The nanobody covered a largely nonpolar surface on a VOC family protein from Gilvimarinus, where strands bearing aromatic and methionine side chains met a helix and loops rich in proline and glycine. All structures and binding effects described here were computed, and experiments would be needed to confirm them.

Target sequence: MQSLTPYVFYNGDCRAAFEFYRDILQTPIDAIMTYGEAPGGSPVADDYKNKIMHASMKIGASTLMASDAPPGNYQKPQGVSICLQTDTAAEAETLYGALSAGGDIQMPIEKTFWAERFGAFTDKFGIKWMINCDPVE

Starting nanobody: QVQLQESGGGLVQPGGSLRLSCAASGTLSKIPWMGWYRQAPGKERELVASITLVLFTFYAESVEGRFTISRDNVKNTLYLQMNSLKPEDTAMYYCRDFKGDSWGQGTQVTVSS

Backbone model:
């Protein structure tokens, strides 16, 4: 085994989501490929050919991968969250504020008994996140 | 940088079955999209089936329900199971990844009585 990689699906807005994460996390999109770029023609209808067949970006030591699900295959993510482990309370508050914009808050970011900062939210693209910063000794 | 080699073609009667294989020289699990194509004499090459890294599959209308694409990332092999073969399926069959720059030699499928 070499790594664990989350793979997430969007309902047509994968490019917008990855560009949003790129700007906030300040990390490049490593790959972004549309359905219409497939060699020898598009495997989907014309109105879906600009949607994302595959995208990836590195986040710290990990990789996030994603697609726009093919028409009829999208299911809203349930029961899973991506947790960002941050170095400082200031980083945690900055990432929480930026990534949660336009989304739904489950837990406001604050100090807890286990964390210097912790918060949880669903972003505006439907992906669930947690932001954590371990206690400072 | 991944090299692909097609095999499994042959001569079959109408209604018969064949399984094509596409062996990869590199790690298949990192290739986000792969496809099977065919070219009949005097016709343009057409995409007949494709599969993504996360196993979404797509088929040309002419083969839907008869052909099944699959990938085995452990064996680094892409497959095309062809059932209920018809004379119009006669063609040279090629596999290709998303970034492939060239076509291989392919594998011939001939369906005749």
């Amino acid at each position: 085994m070499q790594s664990l990689t989350p793979y997430v699906f969007y309902n047509g807005d994968c490019r917008a989501a990855f560009e949003f994460y790129r700007d906030i996390l300040q990390t490049p999109i490593d790959a972004i490929m549309t359905y219409g770029e497939a060699p020898g023609g598009s495997p989907v209808a014309d109105d879906y050919k600009n949607k994302i067949m595959h995208a990836s970006m590195k986040i710290g030591a990990s990789t996030l991968m994603a697609s726009d699900a093919p028409p009829g295959n999208y299911q809203k993510p349930q029961g899973v969250s991506i947790c960002l482990q941050t170095d400082t309370a200031a980083e945690a508050e900055t990432l929480y504020g930026a990534l949660s914009a336009g989304g739904d808050i489950q837990m406001p970011i604050e100090k807890t008994f286990w964390a210097e900062r912790f918060g949880a939210f669903t972003d505006k693209f439907g992906i669930k996140w947690m932001i954590n910063c371990d206690p400072v000794e | 940088q991944v090299q692909l080699q097609e095999s499994g073609g042959g001569l079959v009667q109408p209604g018969g079955s064949l399984r094509l294989s596409c062996a990869a020289s590199g790690t298949l699990s990192k290739i986000p999209w792969m496809g099977w194509y065919r070219q009949a004499p005097g016709k343009e090459r057409e995409l007949v089936a494709s599969i993504t890294l996360v196993l979404f599959t797509f088929y040309a209308e002419s083969v839907e329900g008869r052909f099944t694409i699959s990938r085995d990332n452990v064996k680094n092999t892409l497959y095309l199971q062809m059932n209920s073969l018809k004379p119009e399926d006669t063609a040279m069959y090629y596999c290709r990844d998303f970034k492939g720059d060239s076509w291989g030699q392919g594998t011939q499928v001939t369906v005749s009585s």

Residues were numbered sequentially along each chain, not by an antibody scheme. In the starting model, Pro32 and Trp33 of the binder's CDR1 and Phe98 of CDR3 gathered around target Met33, Met53 and the Ala38 loop. CDR2 extended across target Tyr7, Phe9 and Pro70, while framework Tyr37 hydrogen-bonded to the backbone of target Pro39. Each round modified the running best.

## Round 1: V54P

V54P, in CDR2, was predicted to stabilize the complex and was carried forward. Proline lay against target Tyr7 and Phe9, as valine had. The neighboring binder Leu53 gained contact with Tyr7, whereas binder Tyr37 and Arg96 lost packing against target Gly40 and Pro39, respectively. Proline restricts the backbone and fits well against aromatic rings, so it may have held CDR2 in a favorable shape.

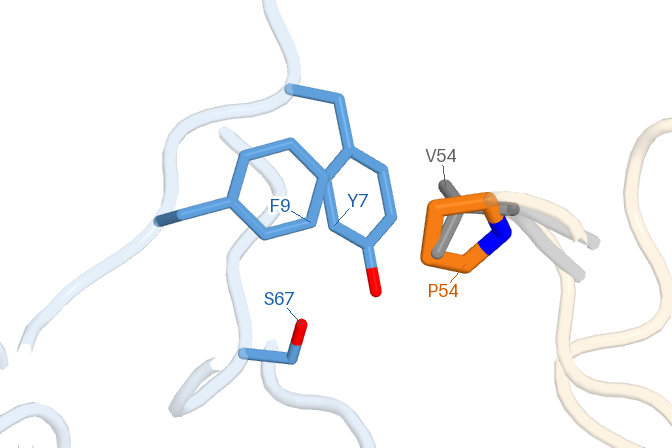
V54P is shown with the old side chain in gray, the new one in orange, and target Tyr7, Phe9 and Ser67 in blue. Dashes in these pictures mark polar contacts in a single prediction; the text follows the consensus of the predictions, so the two can differ.

## Round 2: P32T/W33M/F58D

P32T/W33M/F58D gave a far poorer predicted binder that could not be placed reliably on the target. Binder Pro32 had touched target Met33 and His54, Trp33 had met Ala38, Pro39 and Met53, and Phe58 had rested among Tyr35, Pro43, Val44 and Pro70. Losing these rings and bringing a charge to a nonpolar patch could each have been costly.

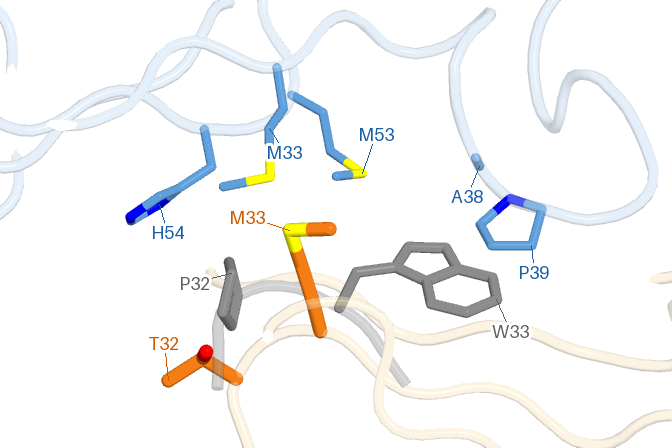
W33M and P32T are overlaid on the earlier pose, with target Met33, Ala38, Pro39, Met53 and His54.

## Round 3: L53M

With L53M, the nanobody was predicted to bind more tightly, and this variant became the running best. Leucine at this CDR2 position had reached only target Tyr7. Methionine kept that contact and added His54 and Met65, suggesting that its longer, unbranched side chain fitted farther along the strand surface.

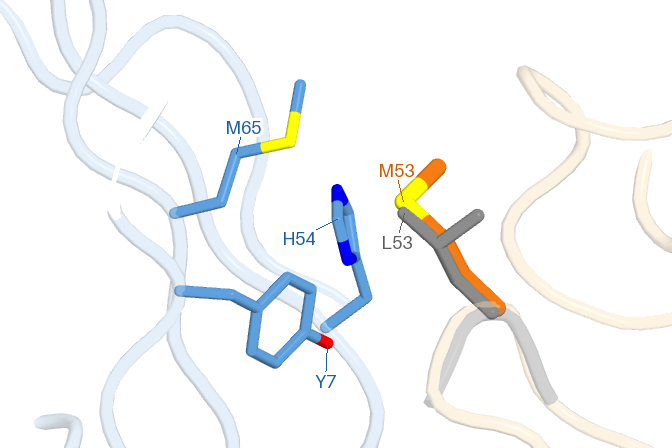
L53M is shown with target Tyr7, His54 and Met65.

## Round 4: T52S/F56M/F98L

The combination T52S/F56M/F98L was predicted to destabilize the complex greatly, and no credible binding arrangement emerged. Binder Thr52 had packed against target Met53, Phe56 against Phe9, Ala69, Pro70 and Asn73, and Phe98 against Met33, Glu37, Ala38 and Met53. Although conservative, the substitutions together removed a methyl group and two flat rings, plausibly loosening the fit.

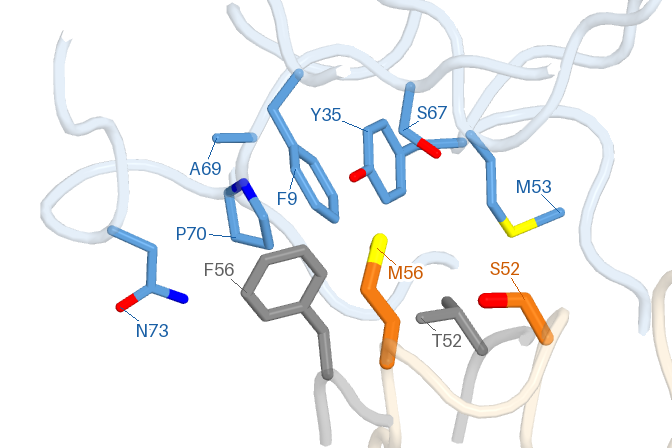
F56M and T52S appear beside target Phe9, Tyr35, Met53, Ser67, Ala69, Pro70 and Asn73.

## Round 5: P32E/F56H/F98L

A variant carrying P32E/F56H/F98L was predicted to bind far more weakly. Its position on the target was too uncertain to assign contacts. Glutamate put a charge where proline had met target Met33 and His54, histidine offered a smaller, more polar ring where Phe56 had met target Phe9, and leucine again replaced the CDR3 ring. Their separate effects were unresolved.

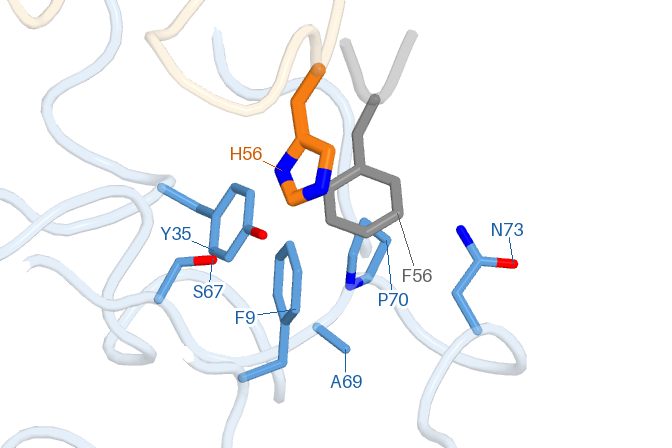
F56H is drawn with target Phe9, Tyr35, Ser67, Ala69, Pro70 and Asn73.

## Round 6: F56P/F58L/F98Y

F56P/F58L/F98Y also yielded a much poorer predicted binder, without a dependable model of the complex. The two CDR2 phenylalanines had shared target Pro70 and together spanned the surface from Phe9 to Pro43. Smaller replacements probably covered it less well, although the hydroxyl added at binder position 98 could also have contributed.

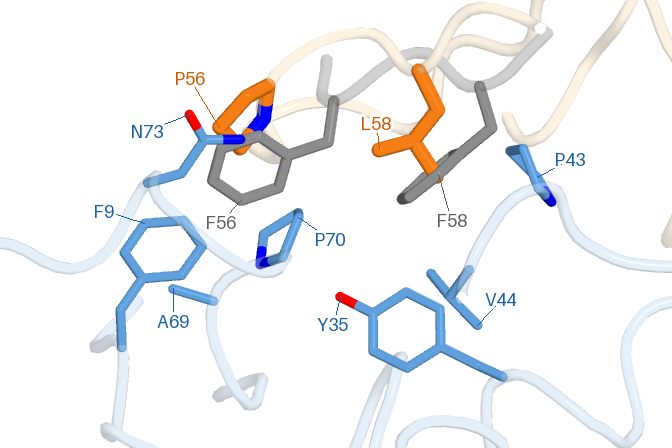
F56P and F58L are shown with target Phe9, Tyr35, Pro43, Val44, Ala69, Pro70 and Asn73.

## Round 7: R96I

R96I, in CDR3, was predicted to destabilize the complex and was not retained. In the running best, arginine again lay against target Pro39, but the shorter isoleucine made no persistent contact. Binder Trp33 also left Pro39, gaining target Met33, Tyr35 and Pro43, while binder Pro32 and Phe98 lost Met33. Position 96 may have needed greater reach to support the target loop.

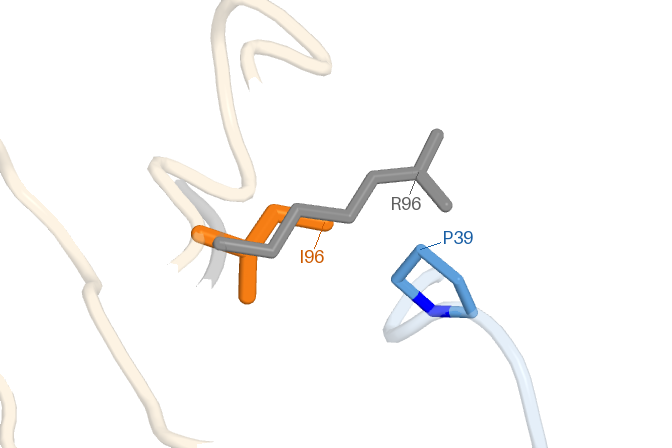
R96I is shown beside target Pro39.

## Round 8: P32L/F56P/F58L

Much weaker binding was predicted for P32L/F56P/F58L, which had no well-defined placement. As in round 6, it lacked the CDR2 rings that had flanked target Pro70, and it also lost the CDR1 proline beside target His54. All the replacements were nonpolar, suggesting that shape mattered as well as hydrophobicity.

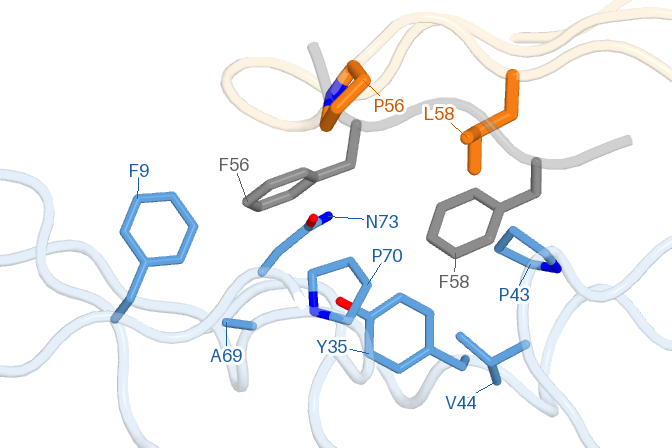
F58L and F56P appear with target Phe9, Tyr35, Pro43, Val44, Ala69, Pro70 and Asn73.

## Round 9: F98I

F98I left predicted binding essentially unchanged, so the running best stood. Isoleucine kept target Ala38 but gave up Met33, Glu37 and Met53. Binder Trp33 exchanged target Pro39 for Tyr35 and Pro43, and binder Lys99 reached Met33, which may have compensated. An aromatic ring thus appeared dispensable at position 98.

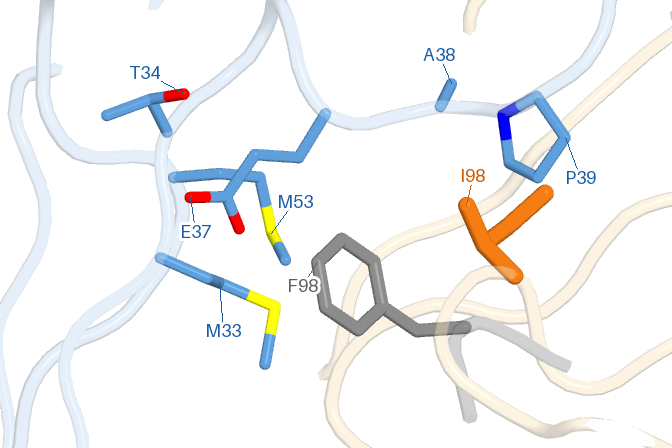
F98I is drawn with target Met33, Thr34, Glu37, Ala38, Pro39 and Met53.

## Round 10: W33I

The single substitution W33I was predicted to destabilize the complex severely, leaving no trustworthy binding geometry. The indole had bridged target Ala38 and Pro39 in the loop and Met53 on a strand. Isoleucine, though hydrophobic, was probably too small to span that space.

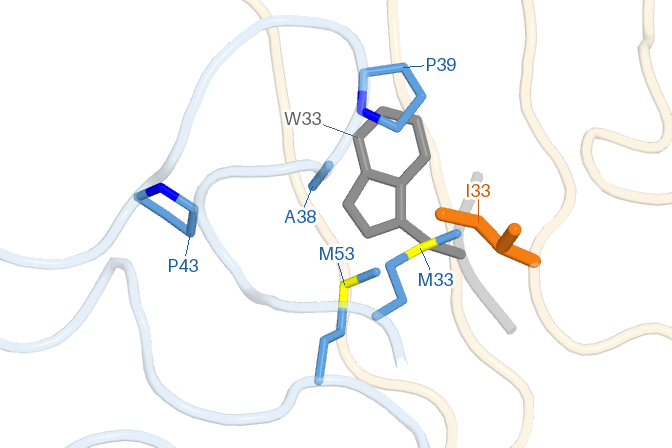
W33I is shown with target Met33, Ala38, Pro39, Pro43 and Met53.

## Round 11: W33D/F56S/F98Y

W33D/F56S/F98Y produced a far poorer predicted binder whose location on the target remained uncertain. Small polar residues replaced the rings that had faced target Met53 and Phe9, and position 98 gained a hydroxyl. Given round 10, losing Trp33 might alone have sufficed, so little could be inferred about the other substitutions.

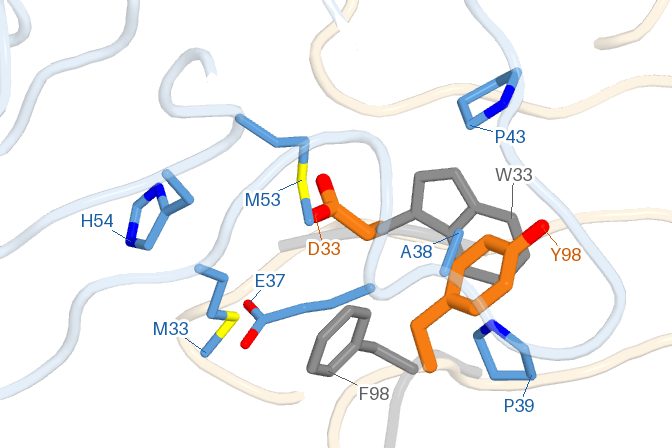
F98Y and W33D are overlaid on the earlier pose, with target Met33, Glu37, Ala38, Pro39, Pro43, Met53 and His54.

## Round 12: P32L

On its own, P32L was predicted to make the nanobody bind much more weakly, and modelling did not settle on a reliable complex. Proline had fitted against target Met33 and His54. Its compact ring may also have shaped CDR1 and positioned the adjacent Trp33, a role that leucine, threonine and glutamate would all fill poorly.

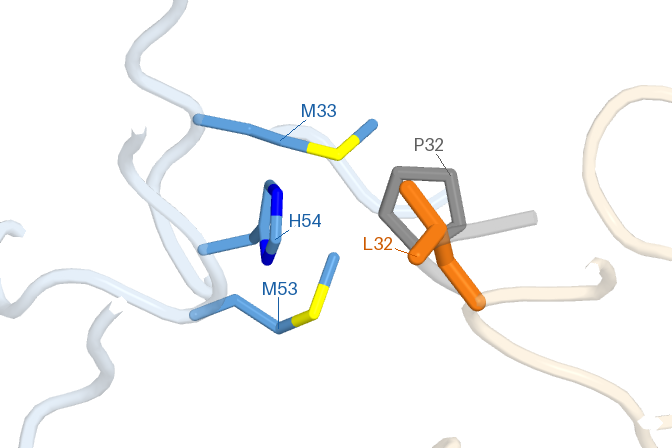
P32L is shown with target Met33, Met53 and His54.

## Round 13: R96F/F98I/K99S

R96F/F98I/K99S, all in CDR3, gave a better predicted binder, and the set was carried forward. Phe96 took over the contact with target Pro39, Ile98 kept only Ala38, and Ser99, like the lysine before it, just grazed Met33. Binder Trp33 moved from target Pro39 to Met33, Tyr35 and Pro43, while binder Pro32 lost Met33 and Phe58 lost Val44.

Similar Trp33 shifts had accompanied a loss in round 7 and no change in round 9, so the shift alone did not explain the gain. Aromatic packing against Pro39 was a plausible contributor, but R96F was not tested separately.

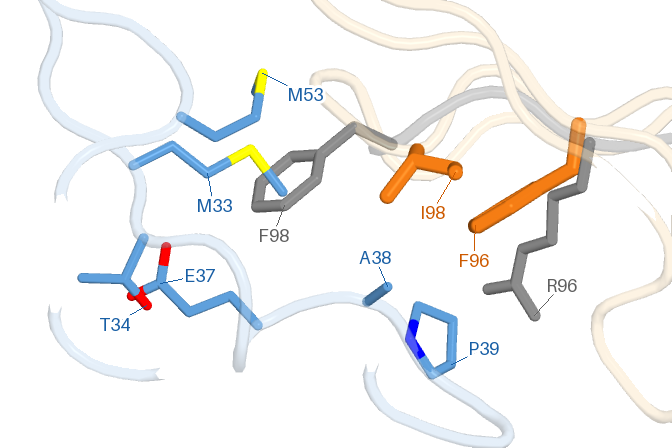
F98I and R96F appear with target Met33, Thr34, Glu37, Ala38, Pro39 and Met53.

## Round 14: F56V

With F56V, the design was predicted to bind far more weakly and lacked a convincing fit to the target. Phenylalanine had linked target Phe9 to Pro70 and Asn73, a distance valine probably could not cover. This isolated change supported the idea that losing Phe56 had contributed to the earlier setbacks involving that position.

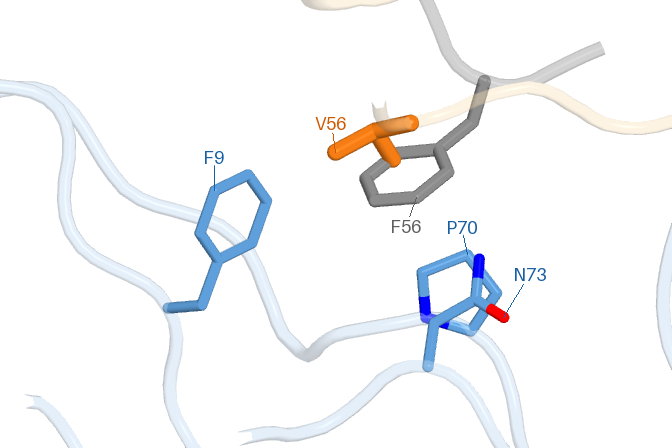
F56V is drawn with target Phe9, Pro70 and Asn73.

## Round 15: F96G

F96G was predicted to destabilize the complex markedly and was set aside. Phenylalanine had covered target Pro39, whereas glycine had no lasting target contact. Together with R96I, this suggested a need for a side chain long enough to reach the loop, although glycine's flexibility may have added to the cost.

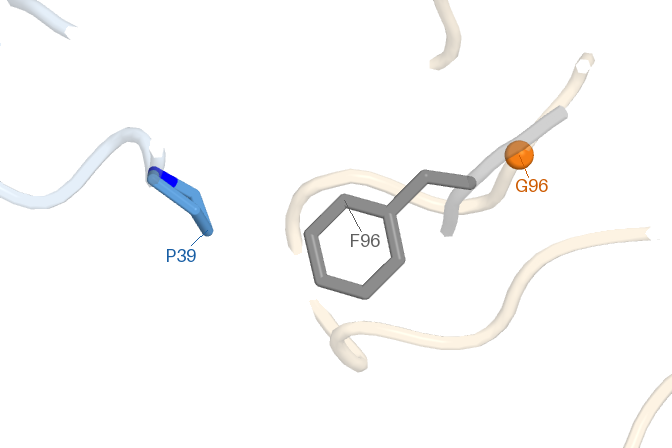
F96G is shown beside target Pro39.

## Final design and target preferences

The best design overall came from round 13 and carried L53M/V54P/R96F/F98I/K99S. It was a far better predicted binder than the starting nanobody, although confidence in its interface was moderate.

Final nanobody: QVQLQESGGGLVQPGGSLRLSCAASGTLSKIPWMGWYRQAPGKERELVASITMPLFTFYAESVEGRFTISRDNVKNTLYLQMNSLKPEDTAMYYCFDISGDSWGQGTQVTVSS

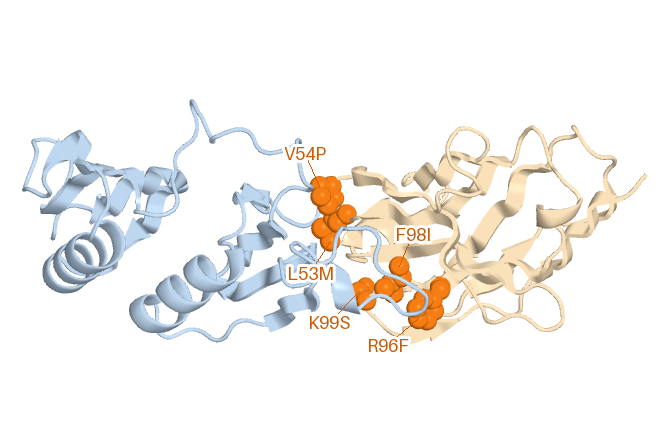
The final complex is shown with the target in pale blue, the binder in pale orange, and side chains differing from the start as orange spheres.

The predictions favored closely fitted nonpolar side chains. In CDR1, they favored Pro32 against target His54 and the broad ring of Trp33 among target Met33, Tyr35, Ala38, Pro43 and Met53. In CDR2, they favored a flexible Met53 reaching target Tyr7, His54 and Met65, a rigid Pro54 against Tyr7 and Phe9, and an aromatic Phe56 between Phe9 and Pro70. Binder Thr52 and Phe58 also packed at the interface, but neither was varied alone.

In CDR3, the models preferred a large residue at position 96 that reached target Pro39, while position 98 tolerated phenylalanine or isoleucine. Hydrogen bonds from binder Tyr37 to the Pro39 backbone and from binder Lys30 to target Gln2 were present in the final model but untested. The predictions argued against replacing Pro32 or shrinking positions 33, 56 or 96, even with another nonpolar residue.